# Minibinder variants against a Rieske domain-containing protein

The target is a Rieske domain-containing protein from Flavobacteriaceae.

Target sequence: MHTKRFLFLVLSMFMILSCEDDDRADNPFLPNVSVNFEANLNLPQFSQLEFQGNTVIVETGGVGIKGLILHNSLSGGFRAFELSDPNHFPNSCSTQTFSGSVSTCNCEDENKYDLNTGVSLSGLPYGLKPYRVQLQGSSLFISN

Starting binder: DDEIEKQFEKEFQELKEYLKEQGGAYQQLAQAYLNGESSISPQSDEEFEKLMEEIYEKQYEEFAEFMRKQQQ

Predicted structure:
């Protein structure tokens, strides 16, 4: 009797530990890919990021899944997100655009996200996939 | 549940076509869905189809579970 109850408790703890081994960004649509990118703020492509509220999209091949959304947050600090809509598998329309601090999926659903926080504005289960950003000298270093 | 499966099927077919069109760089993306459990880069259409079947099974269960929790 004790052995069977002990085995059941061990199995329950094992299942709980499996749930604790999650990354908060577990997303059934977007896999984790390696990102290592430098945005030099002295270059014309990136210089507007020095001003709060500004956004630059990077579609360079081999960076993230579809690319990066770089944003100088209105609350301070830089944010970097994956360009592919986190509520879709990558497809031909799921590249995001932006207006102000709001990104919009180019699919007909027009899923929207707040670029200051990464949170869905469309009530969807997944927010934007974030990347780490560090300012060193005059460059942003984006990594995961 | 039938509508969840139909939504997933449509989305997954679009992913499969997208990856095919991207060539070799996005075949590595297909392997990323398996968390690097496959050490072999797909070198034939047959190997690509096999990887996509594995991704389908893994992602469908995660997708369906999430959708069911959203309906509670």
């Amino acid at each position: 009797m004790h052995t069977k109850r002990f085995l059941f408790l061990v199995l329950s703890m094992f299942m709980i530990l499996s749930c604790e081994d999650d990354d908060r960004a577990d997303n059934p649509f977007l896999p984790n890919v390696s990102v290592n990118f430098e945005a030099n703020l002295n270059l014309p492509q990136f210089s507007q990021l020095e001003f709060q509220g500004n956004t630059v999209i990077v579609e360079t091949g081999g960076v993230g899944i579809k690319g990066l959304i770089l944003h100088n947050s209105l609350s301070g600090g830089f944010r970097a997100f994956e360009l592919s809509d986190p509520n879709h598998f990558p497809n031909s329309c799921s590249t995001q655009t932006f207006s102000g601090s709001v990104s919009t999926c180019n699919c007909e659903d027009e899923n929207k996200y707040d670029l200051n926080t990464g949170v869905s504005l469309s009530g969807l289960p997944y927010g934007l996939k974030p990347y780490r950003v560090q300012l060193q000298g005059s460059s942003l270093f984006i990594s995961n | 549940d039938d509508e969840i499966e139909k939504q997933f099927e449509k989305e997954f077919q679009e992913l499969k076509e997208y990856l095919k069109e991207q060539g070799g760089a996005y075949q590595q993306l297909a392997q990323a869905y398996l968390n690097g459990e496959s050490s072999i880069s797909p070198q034939s259409d047959e190997e690509f189809e096999k990887l996509m079947e594995e991704i389908y099974e893994k992602q469908y269960e995660e997708f369906a579970e999430f959708m069911r929790k959203q309906q509670q």

All structures here, and all verdicts on how a change affects binding, are computed rather than measured.

## Trial 1

The first change is isoleucine in place of Leu29, which sits on the binder's second helix against target Pro31 and Ile65. The variant outperforms the start in silico and becomes the running best. Ile29 only grazes target Pro31, Val33 and Ile65, so the contacts do not explain the gain.

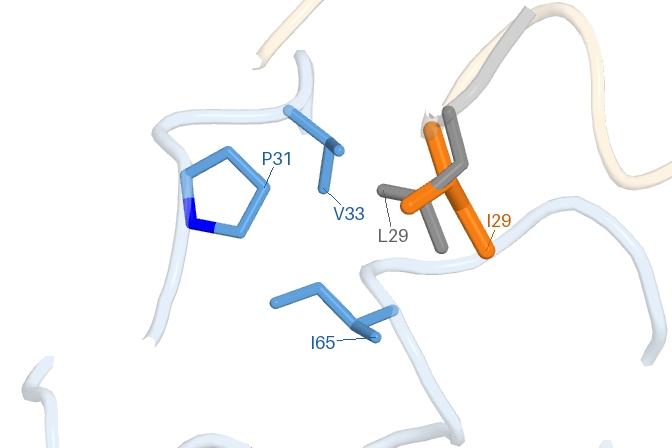
Isoleucine in place of Leu29 near target Pro31, Val33 and Ile65, with the old side chain gray, the new one orange and target residues blue. Here and below, any dashes link polar atoms that lie close in one sampled model; the text counts only contacts that most of the models share.

## Trial 2

On helix 3, tyrosine goes in place of Phe63, which rests on target Pro28 and Phe29. This is predicted to be beneficial and is carried forward. Tyr63 meets target Phe29 and Phe89, so the longer side chain may help by bridging two aromatic rings from separate loops.

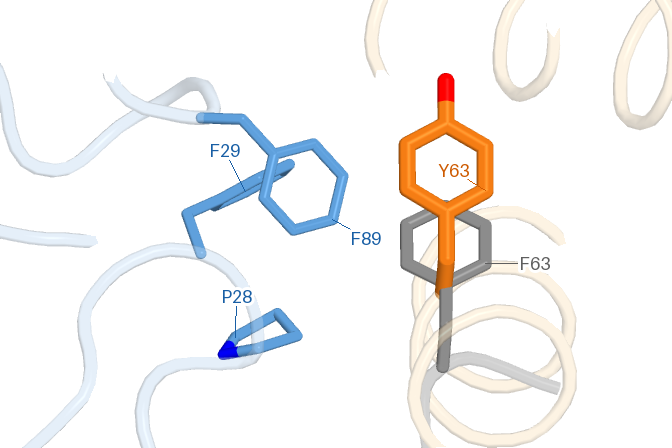
Tyrosine in place of Phe63, with target Pro28, Phe29 and Phe89.

## Trial 3

This trial puts lysine in place of Leu15, isoleucine in place of Gln59 and glutamine in place of Tyr63. Leu15, on helix 1, touches target Phe89 and Pro90; Gln59, on helix 3, hydrogen-bonds to the backbone of target Pro28; Tyr63 spans target Phe29 and Phe89.

The variant is far less likely to bind, by the model, and is dropped. It cannot be placed reliably on the target. Polar replacements for two side chains covering target Phe89 are a plausible cause, though no change is isolated.

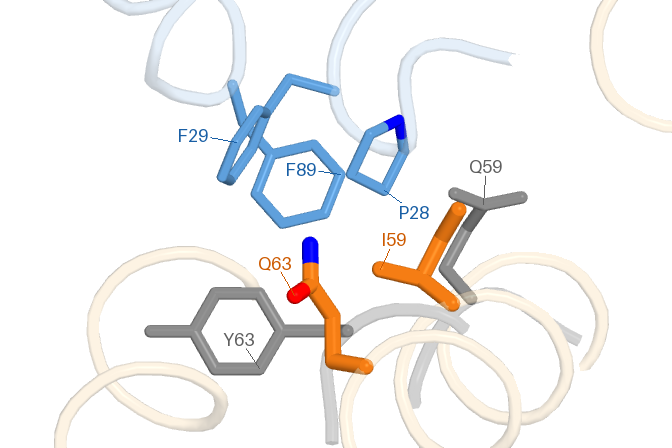
Glutamine in place of Tyr63 and isoleucine in place of Gln59, overlaid on the earlier pose with target Pro28, Phe29 and Phe89.

## Trial 4

Methionine goes in place of Phe66, a helix 3 residue lying against target Pro28, Phe29, Pro125 and Tyr126. The change is predicted to be neutral and is not kept. Met66 retains all those partners but Pro125, while binder Ile29 loses its light contact with target Ile65. A flexible hydrophobic chain apparently does most of the ring's work.

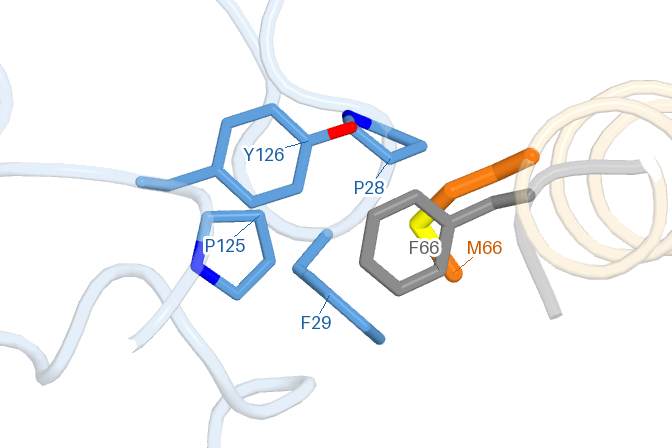
Methionine in place of Phe66, with target Pro28, Phe29, Pro125 and Tyr126.

## Trial 5

The binder takes threonine in place of Glu11, glutamate in place of Ile29 and tyrosine in place of Phe66. The old residues touch, respectively, target Phe89, target Ile65 and the patch around target Tyr126.

The result is a far poorer predicted binder, with no dependable docked arrangement, and is discarded. A charge beside the target's nonpolar Ile65 could be costly, but the other changes may contribute.

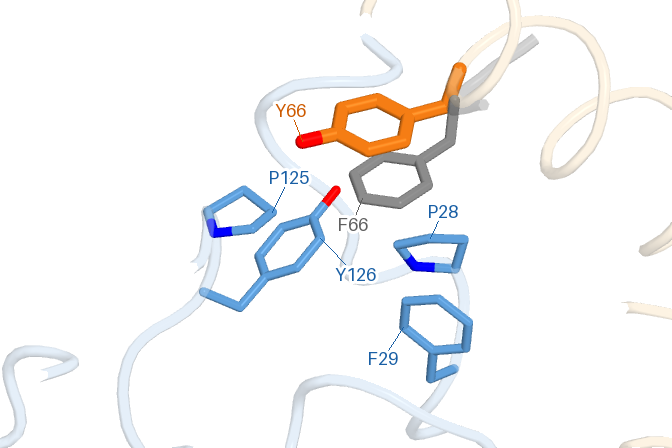
Tyrosine in place of Phe66, overlaid on the earlier pose with target Pro28, Phe29, Pro125 and Tyr126.

## Trial 6

Here the changes are phenylalanine in place of Tyr33, tyrosine in place of Gln59 and glutamine in place of Phe66. Tyr33, on helix 2, hydrogen-bonds to the backbone of target Phe29 and touches target Pro31 and Phe89. Gln59 bonds to target Pro28, and Phe66 covers the target's Tyr126 patch.

The combination underperforms in silico and is set aside. Both backbone hydrogen bonds disappear, although Phe33 and Tyr59 still lie against the same partners. Gln66 gains a hydrogen bond to target Tyr126 but leaves Phe29 and Pro125, and binder Tyr63 parts from target Phe89. The losses seem to outweigh new contacts from binder Glu62 and Gln70.

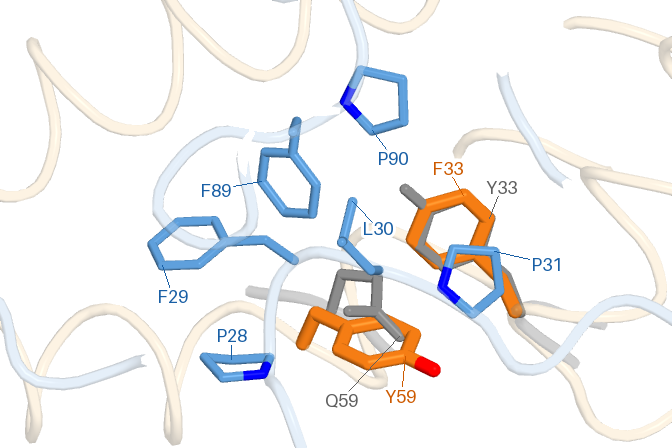
Phenylalanine in place of Tyr33 and tyrosine in place of Gln59, with target Pro28, Phe29, Pro31 and Phe89.

## Trial 7

Aspartate in place of Gln59 alters just the side chain that bonds to the backbone of target Pro28. It is predicted to be strongly deleterious, so glutamine stays. Asp59 merely brushes target Pro28 and Phe89, and binder Tyr18 trades packing against target Lys66 for a hydrogen bond. The likely problem is a short, charged group with no partner in largely nonpolar surroundings.

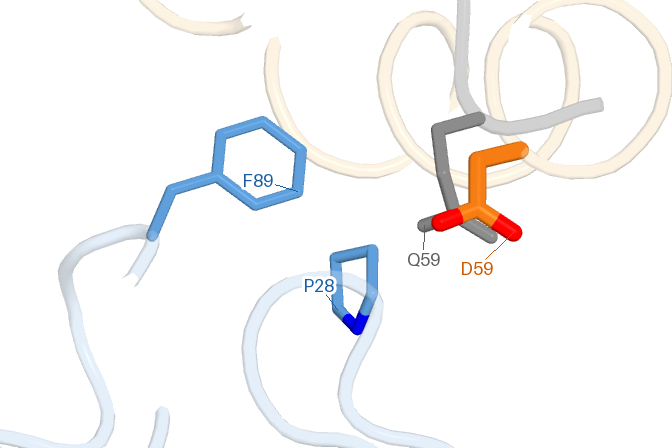
Aspartate in place of Gln59, with target Pro28 and Phe89.

## Trial 8

Next come leucine in place of Glu11, phenylalanine in place of Ile29 and valine in place of Gln59, at positions touching target Phe89, Ile65 and Pro28, respectively. By the model, this variant is much less likely to bind, and the running best stands. Its placement is too uncertain to assign contacts. Crowding by the new ring is one possibility among several.

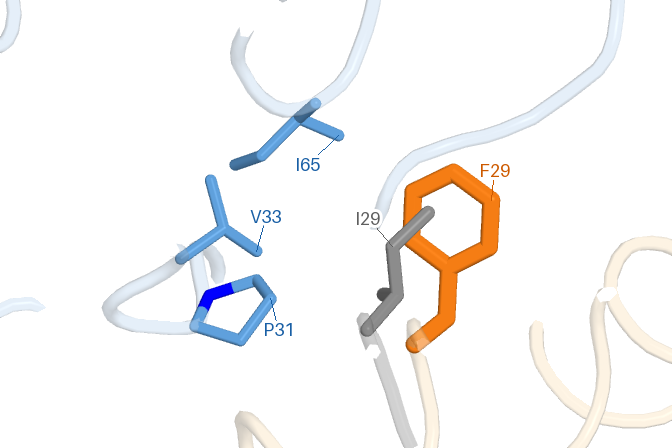
Phenylalanine in place of Ile29, with target Pro31, Val33 and Ile65.

## Trial 9

The only change is tyrosine in place of Ile29, beside target Ile65. The variant underperforms by a wide margin in silico and is rejected. No trustworthy complex emerges, but the single change suggests that a large, rigid ring does not fit where helix 2 approaches the target.

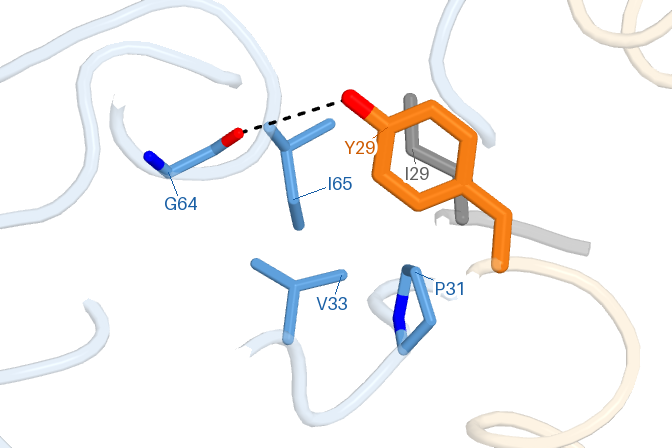
Tyrosine in place of Ile29, with target Pro31, Val33, Gly64 and Ile65.

## Trial 10

Arginine goes in place of Glu65, a helix 3 residue with no persistent target contact. The charge reversal is predicted to be neutral and is not adopted. Arg65 finds no lasting partner either, which probably explains the indifference.

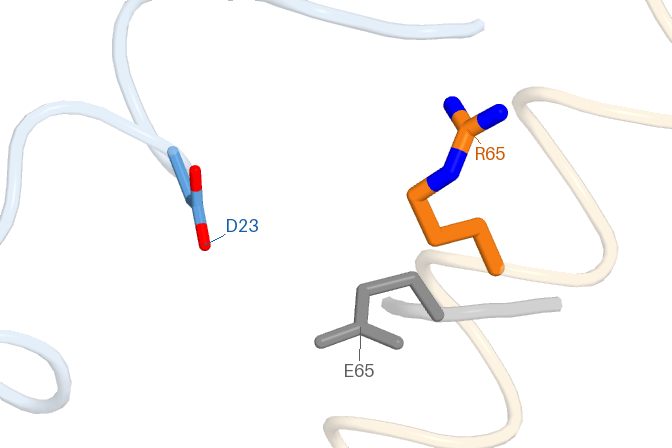
Arginine in place of Glu65, with target Asp23.

## Trial 11

On helix 2, glutamine goes in place of Ala32, which nestles against target Pro31 and Val33. This makes a much poorer predicted binder, and alanine is retained. Gln32 holds only Val33, while binder Ile29, Tyr63 and Phe66 lose target Ile65, Phe89 and Pro28, respectively. Such scattered losses suggest that the longer side chain props the surfaces apart.

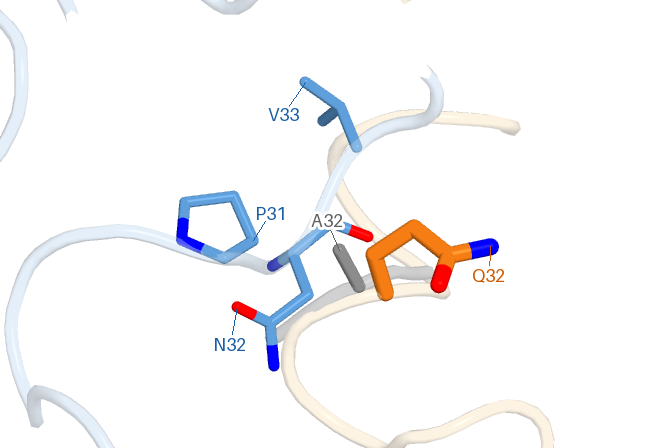
Glutamine in place of Ala32, with target Pro31, Asn32 and Val33.

## Trial 12

The change is methionine in place of Glu62, which only skims target Pro28 from helix 3. The variant is a better predicted binder and takes over as the running best. Met62 settles against that proline, whose nonpolar ring probably suits a thioether better than a carboxylate. Removing a negative charge near target Asp26 may also help.

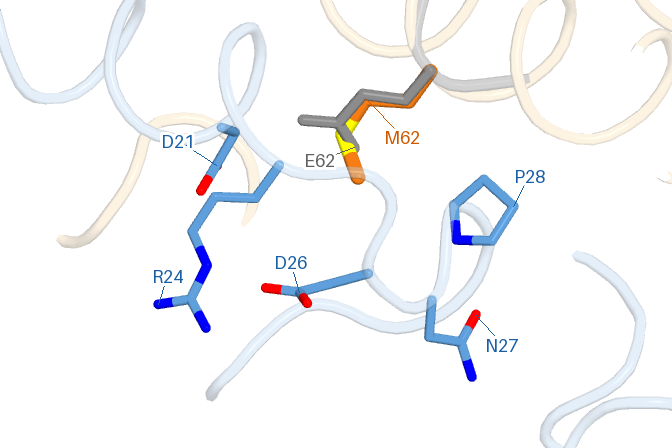
Methionine in place of Glu62, with the old binder overlaid on the new pose near target Asp26, Asn27 and Pro28.

## Trial 13

This trial combines phenylalanine in place of Leu15, glutamate in place of Met62 and phenylalanine in place of Tyr63. On the target, Leu15 touches Phe89 and Pro90, Met62 touches Pro28, and Tyr63 touches Phe29 and Phe89.

Together they are predicted to be highly deleterious, and none is kept. Phe15 holds the same partners, but Glu62 scarcely reaches target Pro28, Phe63 loses target Phe89, and binder Glu14 loses its hydrogen bond to target Asn91. Undoing two earlier gains probably matters; the share due to Phe15 is unknown.

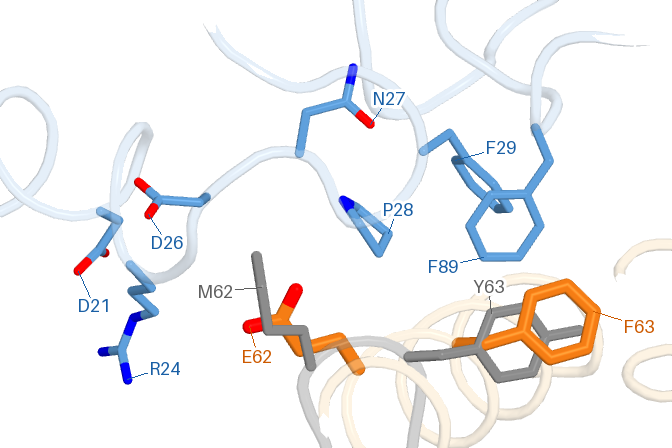
Glutamate in place of Met62 and phenylalanine in place of Tyr63, with target Asn27, Pro28, Phe29 and Phe89.

## Trial 14

The binder receives methionine in place of Ile29, asparagine in place of Gln59 and isoleucine in place of Tyr63. Ile29 grazes target Pro31, Val33 and Ile65; Gln59 bonds to target Pro28 and touches Phe89; Tyr63 bridges target Phe29 and Phe89.

In silico the variant underperforms heavily, leaving the running best unchanged. Met29 and Ile63 both meet the target, but Asn59 makes only glancing contact, and binder Ala32 loses target Pro31. Shorter side chains at 59 and 63 may disturb the fit, although the effects cannot be separated.

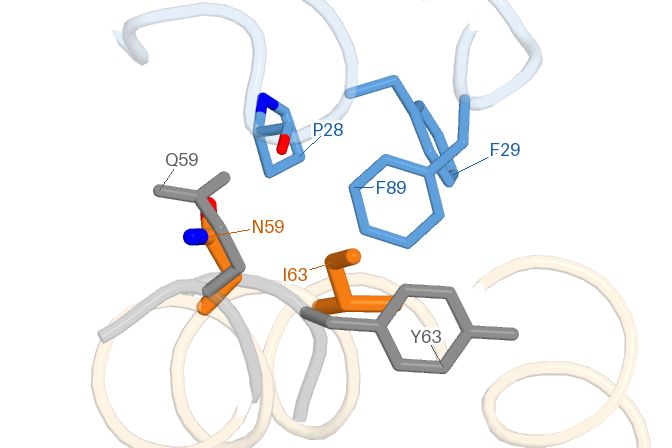
Isoleucine in place of Tyr63 and asparagine in place of Gln59, with target Pro28, Phe29 and Phe89.

## Trial 15

Methionine in place of Phe66 returns, now alongside binder Met62, with the old ring still covering target Pro28, Phe29, Pro125 and Tyr126. The variant is about as likely to bind, by the model, and is not carried forward. Met66 again gives up only Pro125, while binder Phe12 picks up target Phe89 and Tyr63 adds target Pro28, perhaps in compensation.

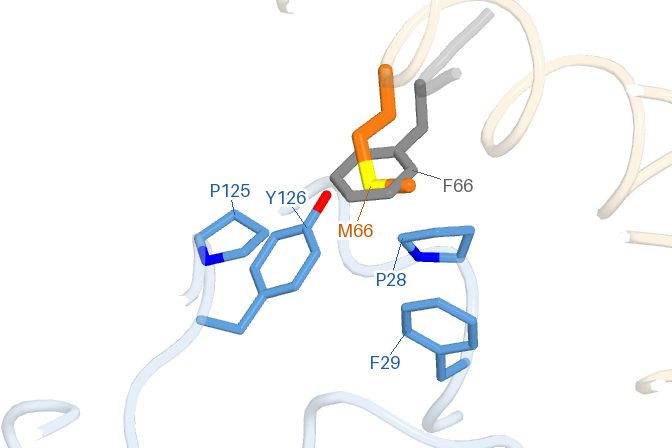
Methionine in place of Phe66, beside target Pro28, Phe29, Pro125 and Tyr126.

## Trial 16

The changes are histidine in place of Gln28 on helix 2, isoleucine in place of Asn35 in a loop, and tyrosine in place of Glu61 on helix 3. Only Gln28 reaches the target, brushing its Val33 and Gly62.

The set is predicted to be deleterious and is dropped. None of the new residues engages the target consistently, and beyond that small loss the contacts offer no explanation.

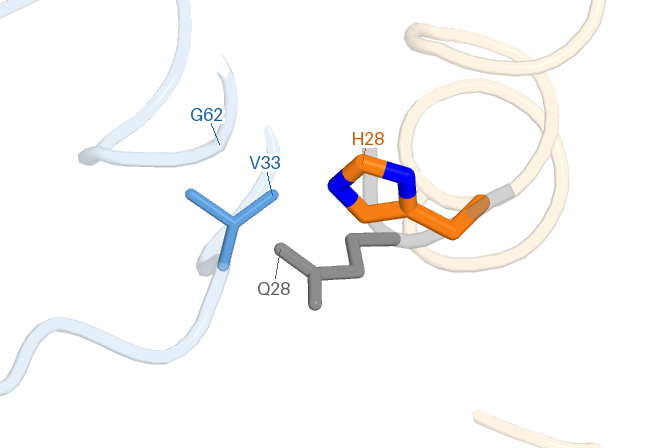
Histidine in place of Gln28, with target Val33 and Gly62.

## Trial 17

This variant has tryptophan in place of Tyr18, isoleucine in place of Gln59 and methionine in place of Phe66. Tyr18, on helix 1, lies against target Lys66, Pro90 and Asn91. Gln59 bonds to target Pro28 and touches Phe89, and Phe66 covers the target's Tyr126 patch.

It outperforms the running best in silico, and all three changes are kept. Trp18 holds the tyrosine's partners and adds target Ile65. Ile59 forgoes the hydrogen bond but stays against target Phe89, while Met66 touches target Pro28, Phe29 and Tyr126. Since Met66 alone is neutral, the broader indole or the nonpolar residue at 59 may supply the gain, but neither is tested alone.

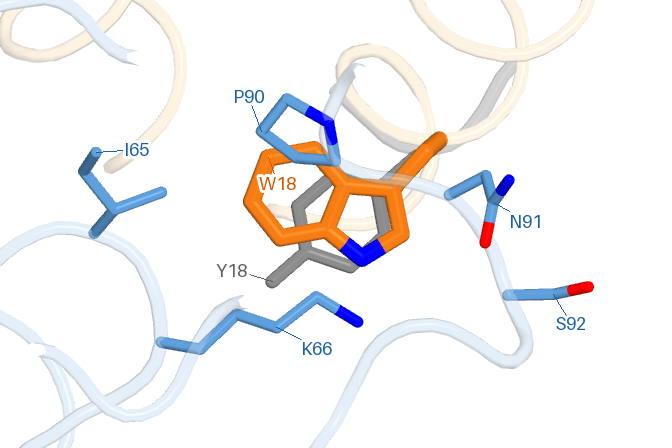
Tryptophan in place of Tyr18, with target Ile65, Lys66, Pro90 and Asn91.

## What this target wants from a binder

The best design overall comes from trial 17 and is a far better predicted binder than the start, with a confidently modelled interface. It carries forward Trp18, Ile29, Ile59, Met62, Tyr63 and Met66.

Final binder: DDEIEKQFEKEFQELKEWLKEQGGAYQQIAQAYLNGESSISPQSDEEFEKLMEEIYEKIYEMYAEMMRKQQQ

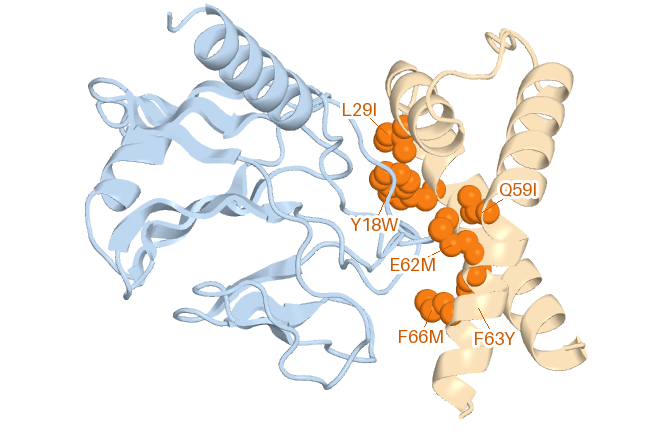
The final complex, with the target pale blue, the binder pale orange and side chains that differ from the start as orange spheres.

The predictions favor mostly nonpolar cover for the prolines and aromatic rings in the target's loops. Binder Phe8, Glu11, Leu15, Ile59 and Tyr63 surround target Phe89, while Met62, Tyr63 and Met66 cover target Pro28. Binder Tyr33 hydrogen-bonds to the backbone of target Phe29, and Trp18 spans the target's Ile65 and Pro90 loops.

Single changes support isoleucine at binder position 29, a small alanine at 32, methionine at 62 and tyrosine at 63. Position 66 accepts phenylalanine or methionine. Tryptophan at 18 and isoleucine at 59 are supported only in combination, which also suggests that the hydrogen bond from 59 is dispensable in that setting.

The predictions most clearly disfavor tyrosine at 29, glutamine at 32 and aspartate at 59 and, less certainly, lysine at 15 or glutamine at 63. They favor keeping helix 2 compact where it comes closest to the target, and avoiding new charges where the binder covers the target's rings.